# Minibinder substitutions against a VRR-NUC domain-containing protein

The target is a VRR-NUC domain-containing protein: MILIGLSDGPYPFGAIELKRQGKSQSSPVSKEQKDFLKRVRGRGGFAAVAYGNEQFKLAWLDMLGIEHE

The starting minibinder is: MIDLREERLREAGFKVERRDDGSLLVDAVEGFSFEVRVEDDLIVVLQYPPGQRPQAVIRVDESDGGEEAVDDAVDAIKEANRLTRAALAQ

Folding the sequences together gives this model.
């Protein structure tokens, strides 16, 4: 099966846990979230936590293997 | 009785269809789509390439739900759609 997205990227699928900007101390990554992300990575997927839209954008680009900076 | 998810997505310029199970189907660039669901007080967004199973899931982790979680989900959809469009333009 071919997963069609933006290109022949490094990951067949990805998951991003999105949290509000500035809440890293008040909304830490839970054990359930860590376990979920670990399972995604264990299946060869991309997994990240993003606080706010800028981190989300960077995570999305990393997921697709697109160079940014 | 207003569904804020649907309202905010339409305000952002998306064509939205509400399905019988309460999920939303959002038309996106170049035949991509988003599916928006609520599961266990999370907003779950799946991105589908044309005619394929999802390539990405976004989970909006807002414990009390409400307007803030909806706004975060809509912002993520807009950004993912923008980045998808930019990549396809290459």

All structures and outcomes here come from computational prediction, with nothing measured in an assay.

## The binder's sheet and helix

Round 1 tries F32N on the binder's third strand, where Phe32 has no steady target contact. The variant's predicted affinity is far lower than that of the parent, the best design so far. Asn32 merely grazes target Leu3, so the contacts explain little. The aromatic ring may support the binder's own fold.

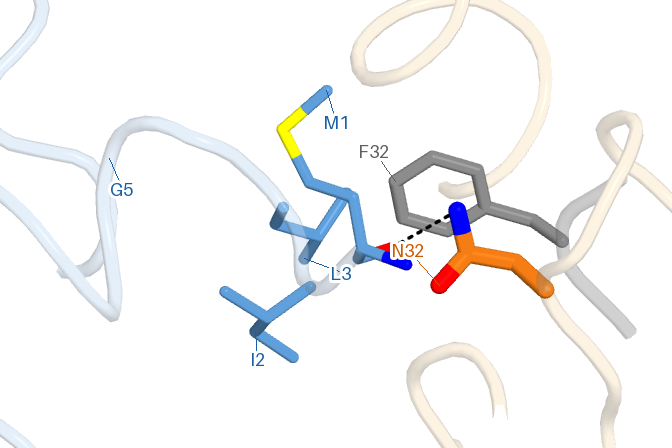
F32N near target Met1, Ile2 and Leu3, with the old side chain gray, the new one orange and target residues blue. Only one of the repeated predictions is pictured each time, with dashes for its possible hydrogen bonds; only those that persist from model to model count as bonds in the text.

Round 2 combines R53V, V57K, I58M and R82Q. On the binder's fifth strand, Val57 makes backbone hydrogen bonds with target Gly14 and Ile16, while Ile58 rests against target Leu18, Phe56 and Trp60. Binder Arg53 has no steady partner, and Arg82 sits near the like-charged target Lys57. The modelled hold becomes far looser, and no reliable pose emerges. Losing two β-branched, strand-favoring residues is a plausible cause.

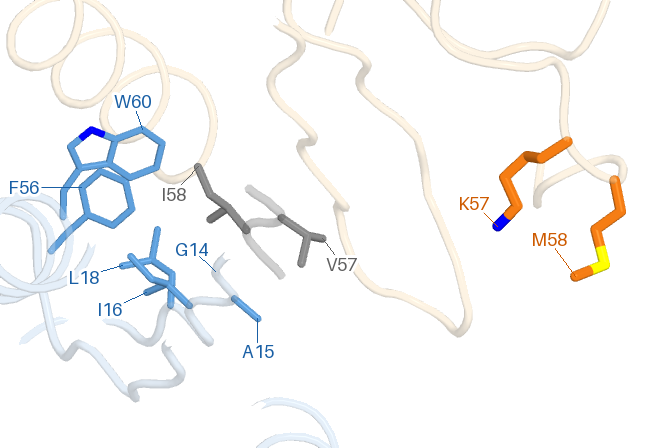
V57K and I58M laid onto the parent's pose, near target Ala15, Ile16, Phe56 and Trp60.

Round 3 makes E68R, A76T and E79D on the binder's second helix. Glu68 touches target Arg20, Ala76 touches target Phe56, and Glu79 meets target Asn53, Phe56 and Lys57. Predicted binding is about unchanged, and the parent stays. Thr76 adds target Leu18, Asp79 loses Asn53, and Arg68 brings a like charge to Arg20. Gains and losses may cancel.

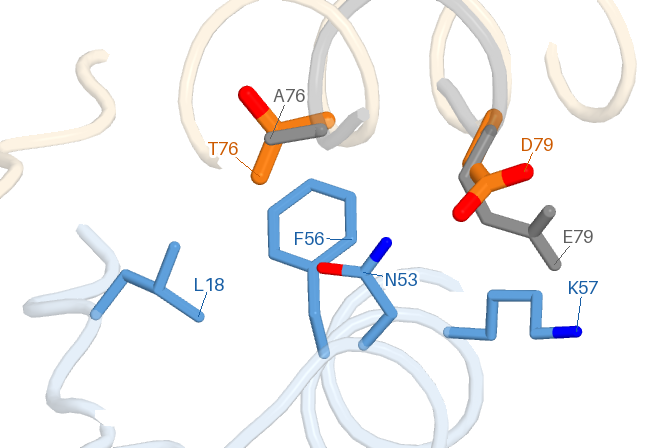
E79D and A76T with target Leu18, Asn53, Phe56 and Lys57.

## The paired strand and its neighbors

Round 4 brings Q55N, R59I, D64E and L83A. Binder Gln55 bonds to the backbone of target Gly14, Arg59 forms salt bridges with target Glu17 and Glu32, Asp64 has no steady contact, and Leu83 lies against target Lys57 and Trp60. Predicted affinity falls. The backbone bonds survive and Glu64 pairs with target Lys23, but Ile59 cannot form salt bridges and Ala83 hardly reaches Trp60. Either loss could matter.

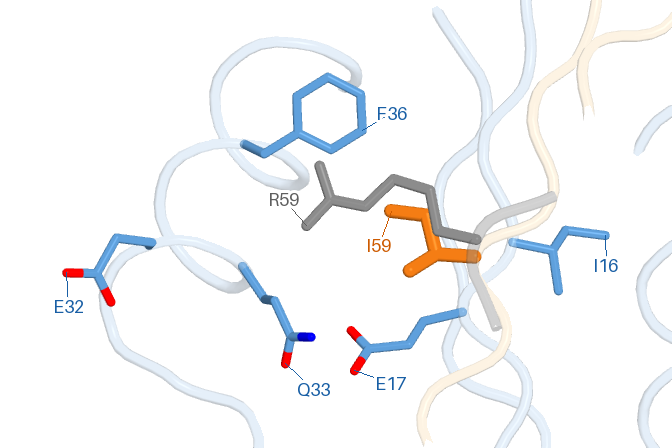
R59I with target Glu17, Glu32 and Phe36.

Round 5 tests V57Y, D61L, R82W and A87L. Binder Val57 sits on target Ala15, Asp61 bonds with target Lys19 and Gln33, Arg82 is near target Lys57, and Ala87 brushes target Ile66. The computed hold is far looser. Leu87 now packs against Ile66, but the pose shifts, Tyr57 loses the backbone pairing, and Leu61 gives up the polar bonds. The bulky tyrosine may push the strands out of alignment.

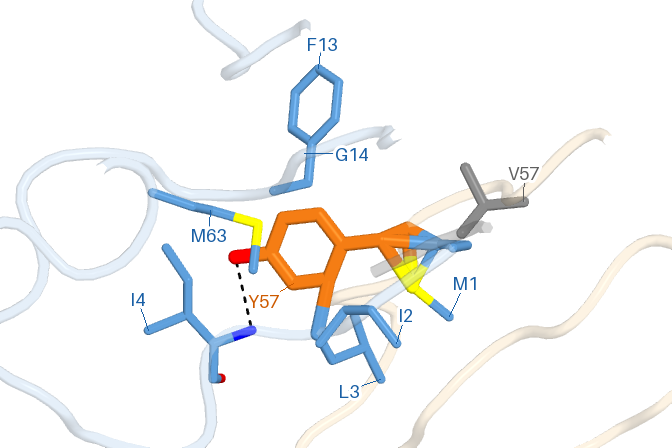
V57Y with target Phe13, Gly14 and Met63.

Round 6 varies the binder's strand with A56I, V57F and D61S. Ala56 nestles against target Trp60 and Met63, Val57 against Ala15, and Asp61 pairs with Lys19. This variant is predicted to bind more weakly. Ile56 adds target Leu6 and Phe57 keeps the backbone bonds, while Ser61 retains Gln33 but loses the salt bridge. Crowding or the missing charge could be responsible.

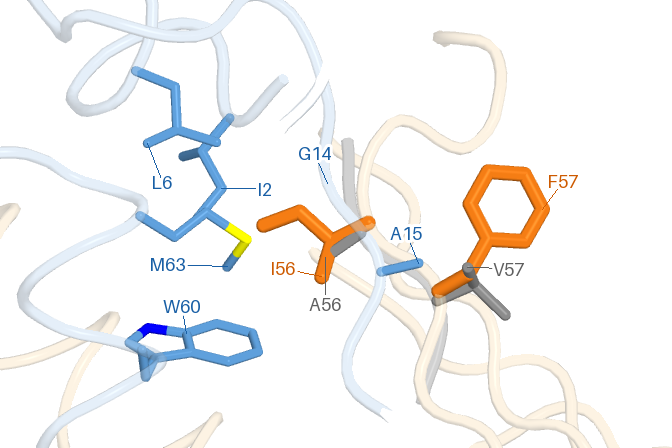
V57F and A56I with target Leu6, Ala15, Trp60 and Met63.

## Around target Phe56 and Trp60

Round 7 introduces F32Y, E79A and R85E. Of these binder residues, only Glu79 steadily touches the target, at Asn53, Phe56 and Lys57. Predicted affinity rises, and the variant becomes the parent. Ala79 keeps Phe56 and Lys57, while Tyr32 and Glu85 make no steady contact. Binder Glu62 gains a salt bridge to target Arg20, and Arg59 loses its bridge to target Glu32. Alanine favors helices and may suit the neighboring Phe56 ring, but no single substitution can be credited.

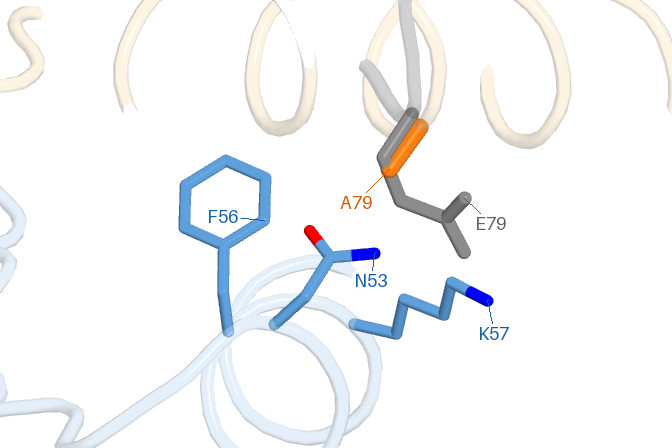
E79A with target Asn53, Phe56 and Lys57.

Round 8 makes A56L alone, replacing the binder methyl group that meets target Trp60 and Met63. The modelled hold loosens. Leu56 touches target Gly14, Ala15, Ile16 and Met63 but not Trp60, and binder Gln47 and Ile58 also lose that tryptophan. The space probably suits a small residue, with a larger one prying its neighbors away.

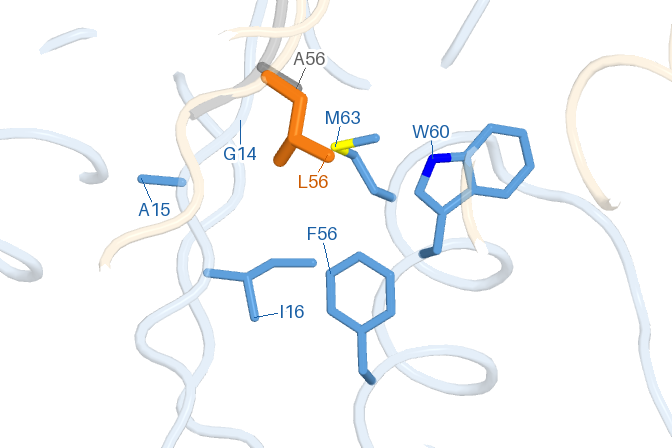
A56L with target Ala15, Ile16, Trp60 and Met63.

## The strand pairing and flanking loops

Round 9 combines D20E, Q55V, V57I and D64G. Binder Asp20 has no steady contact. In this parent, Gln55 touches target Leu6 and Gly14, Val57 touches Ala15, and Asp64 pairs with target Lys23. Binding is predicted to strengthen, so all four carry forward. Val55 meets target Ile4 and Ile57 extends to target Phe36, with backbone pairing intact, although the salt bridges to Lys23 and from binder Glu62 to Arg20 disappear. Hydrophobic β-branched residues likely suit this strand and its nonpolar surroundings.

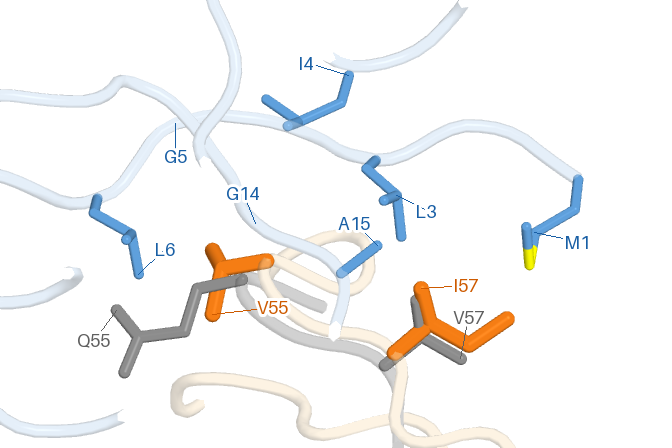
Q55V and V57I with target Ile4, Leu6, Gly14 and Ala15.

Round 10 tries Q47L, A56G, I58L and R59E. The binder's Gln47, Ala56 and Ile58 all touch target Trp60, and Arg59 again bridges target Glu17 and Glu32. Predicted affinity is far lower, with no trustworthy pose. Glu59 would face acidic partners, and the packing around Trp60 is altered at the same time, so there are several suspects.

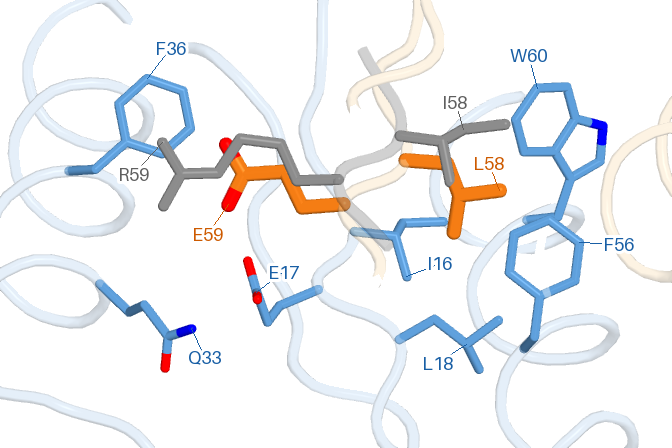
R59E and I58L with target Glu17, Phe36, Phe56 and Trp60.

Round 11 makes R53E, V55D, R59V and S63T. Binder Arg53 and Ser63 only skim target Ile2 and Ser27, Val55 touches Ile4, and Arg59 lies across Glu17 and Phe36. The computed hold is looser. Val59 keeps its backbone bonds but loses the packing and salt bridges, while Asp55 puts a charge against target Leu6. Strand pairing alone apparently cannot make up for poorly matched side chains.

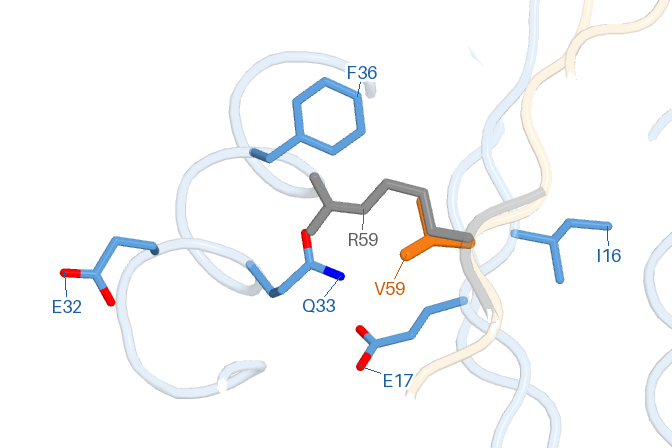
R59V with target Ile16, Glu17, Glu32 and Phe36.

## The binder's first helix and the interface margins

Round 12 tests L9V in the binder's first helix, where Leu9 has no steady target contact. The predicted hold is stronger, making this the new parent. Val9 does not engage the target either. Elsewhere, binder Ser63 gains a hydrogen bond to the backbone of target Arg20, and Asp61 stops packing against Lys19. The effect is presumably indirect, and the contacts do not establish its cause.

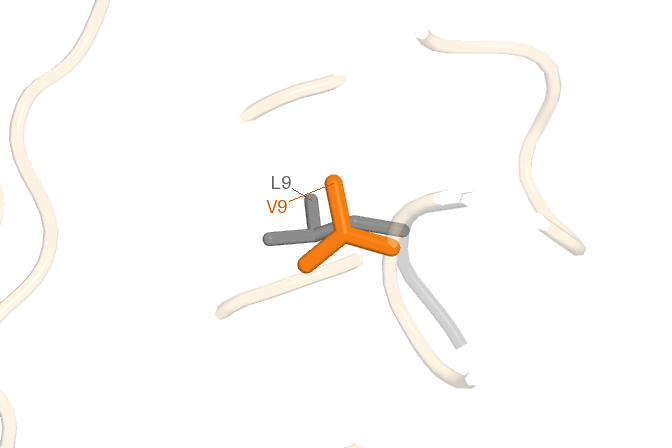
L9V, with no target residue close enough to be drawn.

Round 13 brings R53M, P54I and I58E. Binder Arg53 has no steady contact, Pro54 grazes target Met1, and Ile58 sits against target Phe56 and Trp60. Predicted affinity drops sharply, and the binder finds no dependable pose. Burying a carboxylate against those rings should be costly, though losing the proline could also loosen the loop.

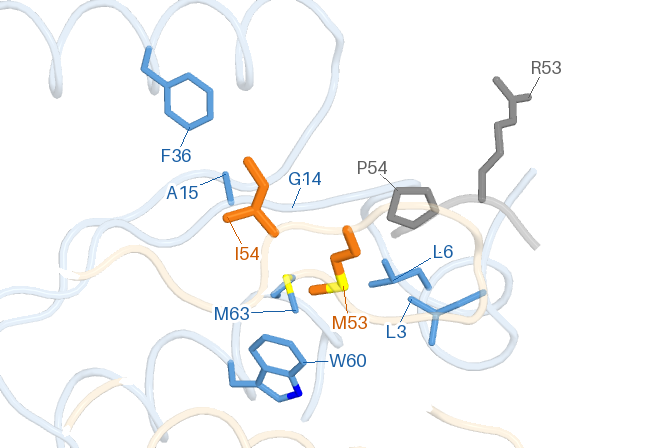
P54I and R53M laid onto the parent's pose, near target Leu3, Leu6 and Gly14.

Round 14 combines A56Q, R59L, A80V and T84Y. Binder Ala56 and Ala80 both touch target Trp60, Thr84 brushes it, and Arg59 pairs with target Glu17 and Glu32. The modelled hold is far looser, without a credible pose. The larger side chains probably crowd Trp60, while Leu59 removes the complementary charge.

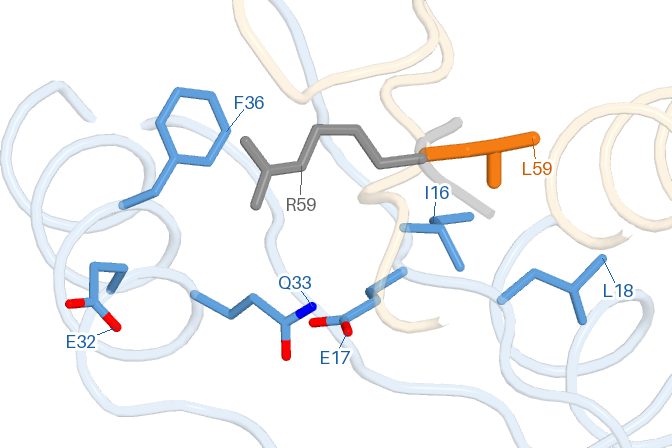
R59L with target Glu17, Glu32 and Phe36.

Round 15 tries Q52F, V60L, S63Q and D75E. Binder Val60 contacts target Leu18, Ser63 bonds to the Arg20 backbone, and Gln52 and Asp75 lightly touch target Leu3 and Asn53. Binding is predicted to be far weaker, and the pose is uncertain. Leu60 may fit the strand poorly, or Gln63 may be too long for the serine's hydrogen bond.

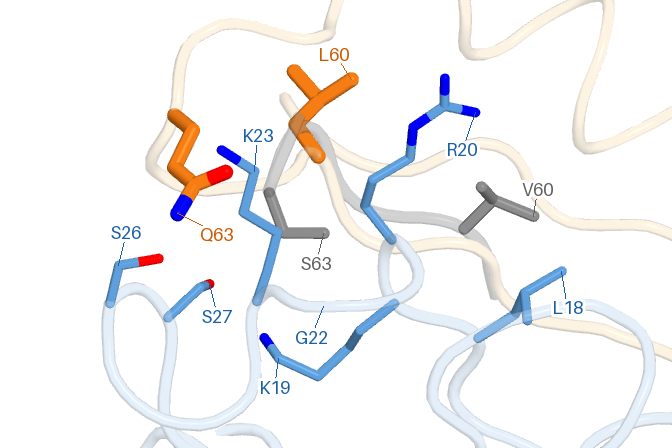
S63Q and V60L laid onto the parent's pose, near target Leu18, Lys19 and Arg20.

Round 16 makes Y32E, R53T, I58M and D75S. Binder Tyr32 and Arg53 lack steady contacts, Asp75 grazes target Asn53, and Ile58 meets target Phe56 and Trp60. Predicted affinity is far lower, again with no reliable pose. This echoes the ring removal in round 1 and the methionine in round 2, though neither is isolated here.

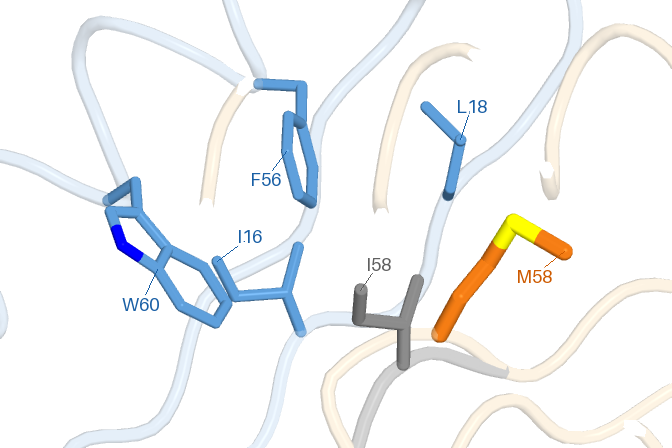
I58M laid onto the parent's pose, near target Leu18, Phe56 and Trp60.

## What the target wants

The best design comes from round 12 and carries L9V, D20E, F32Y, Q55V, V57I, D64G, E79A and R85E. It has a confidently modelled interface and is predicted to bind far better than the start.

Its sequence is: MIDLREERVREAGFKVERREDGSLLVDAVEGYSFEVRVEDDLIVVLQYPPGQRPVAIIRVDESGGGEEAVDDAVDAIKAANRLTEAALAQ

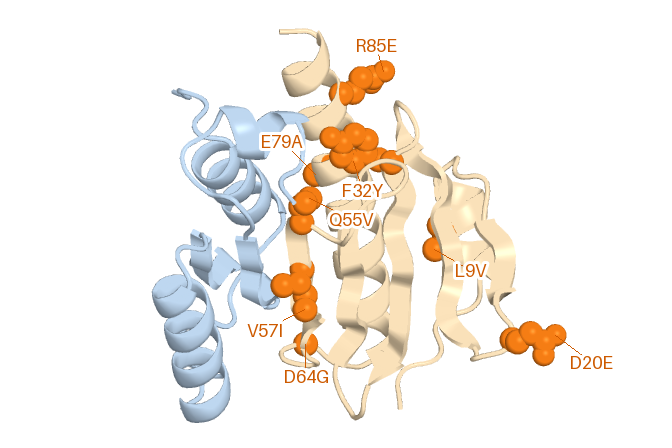
The whole final complex, target pale blue and binder pale orange, with side chains that differ from the start as orange spheres.

The predictions favor a binder strand, residues 55 to 61, paired with the backbone of target Gly14, Ile16 and Leu18. They prefer hydrophobic β-branched residues at binder positions 55, 57, 58 and 60, and alanine at 56. Binder Arg59 suits target Glu17 and Glu32, and Asp61 suits target Lys19 and Gln33. Every variant replacing Ile58 or Arg59 fares worse, though always alongside other substitutions.

On the binder's helix, the favored design places alanines at 76, 79 and 80 against target Phe56, Leu83 against Trp60, and Asp72 by Arg20. The predictions argue against crowding Trp60, putting lysine or an aromatic ring at binder position 57, placing acids at 55, 58 or 59, and removing the ring at binder position 32, even though it makes no steady target contact.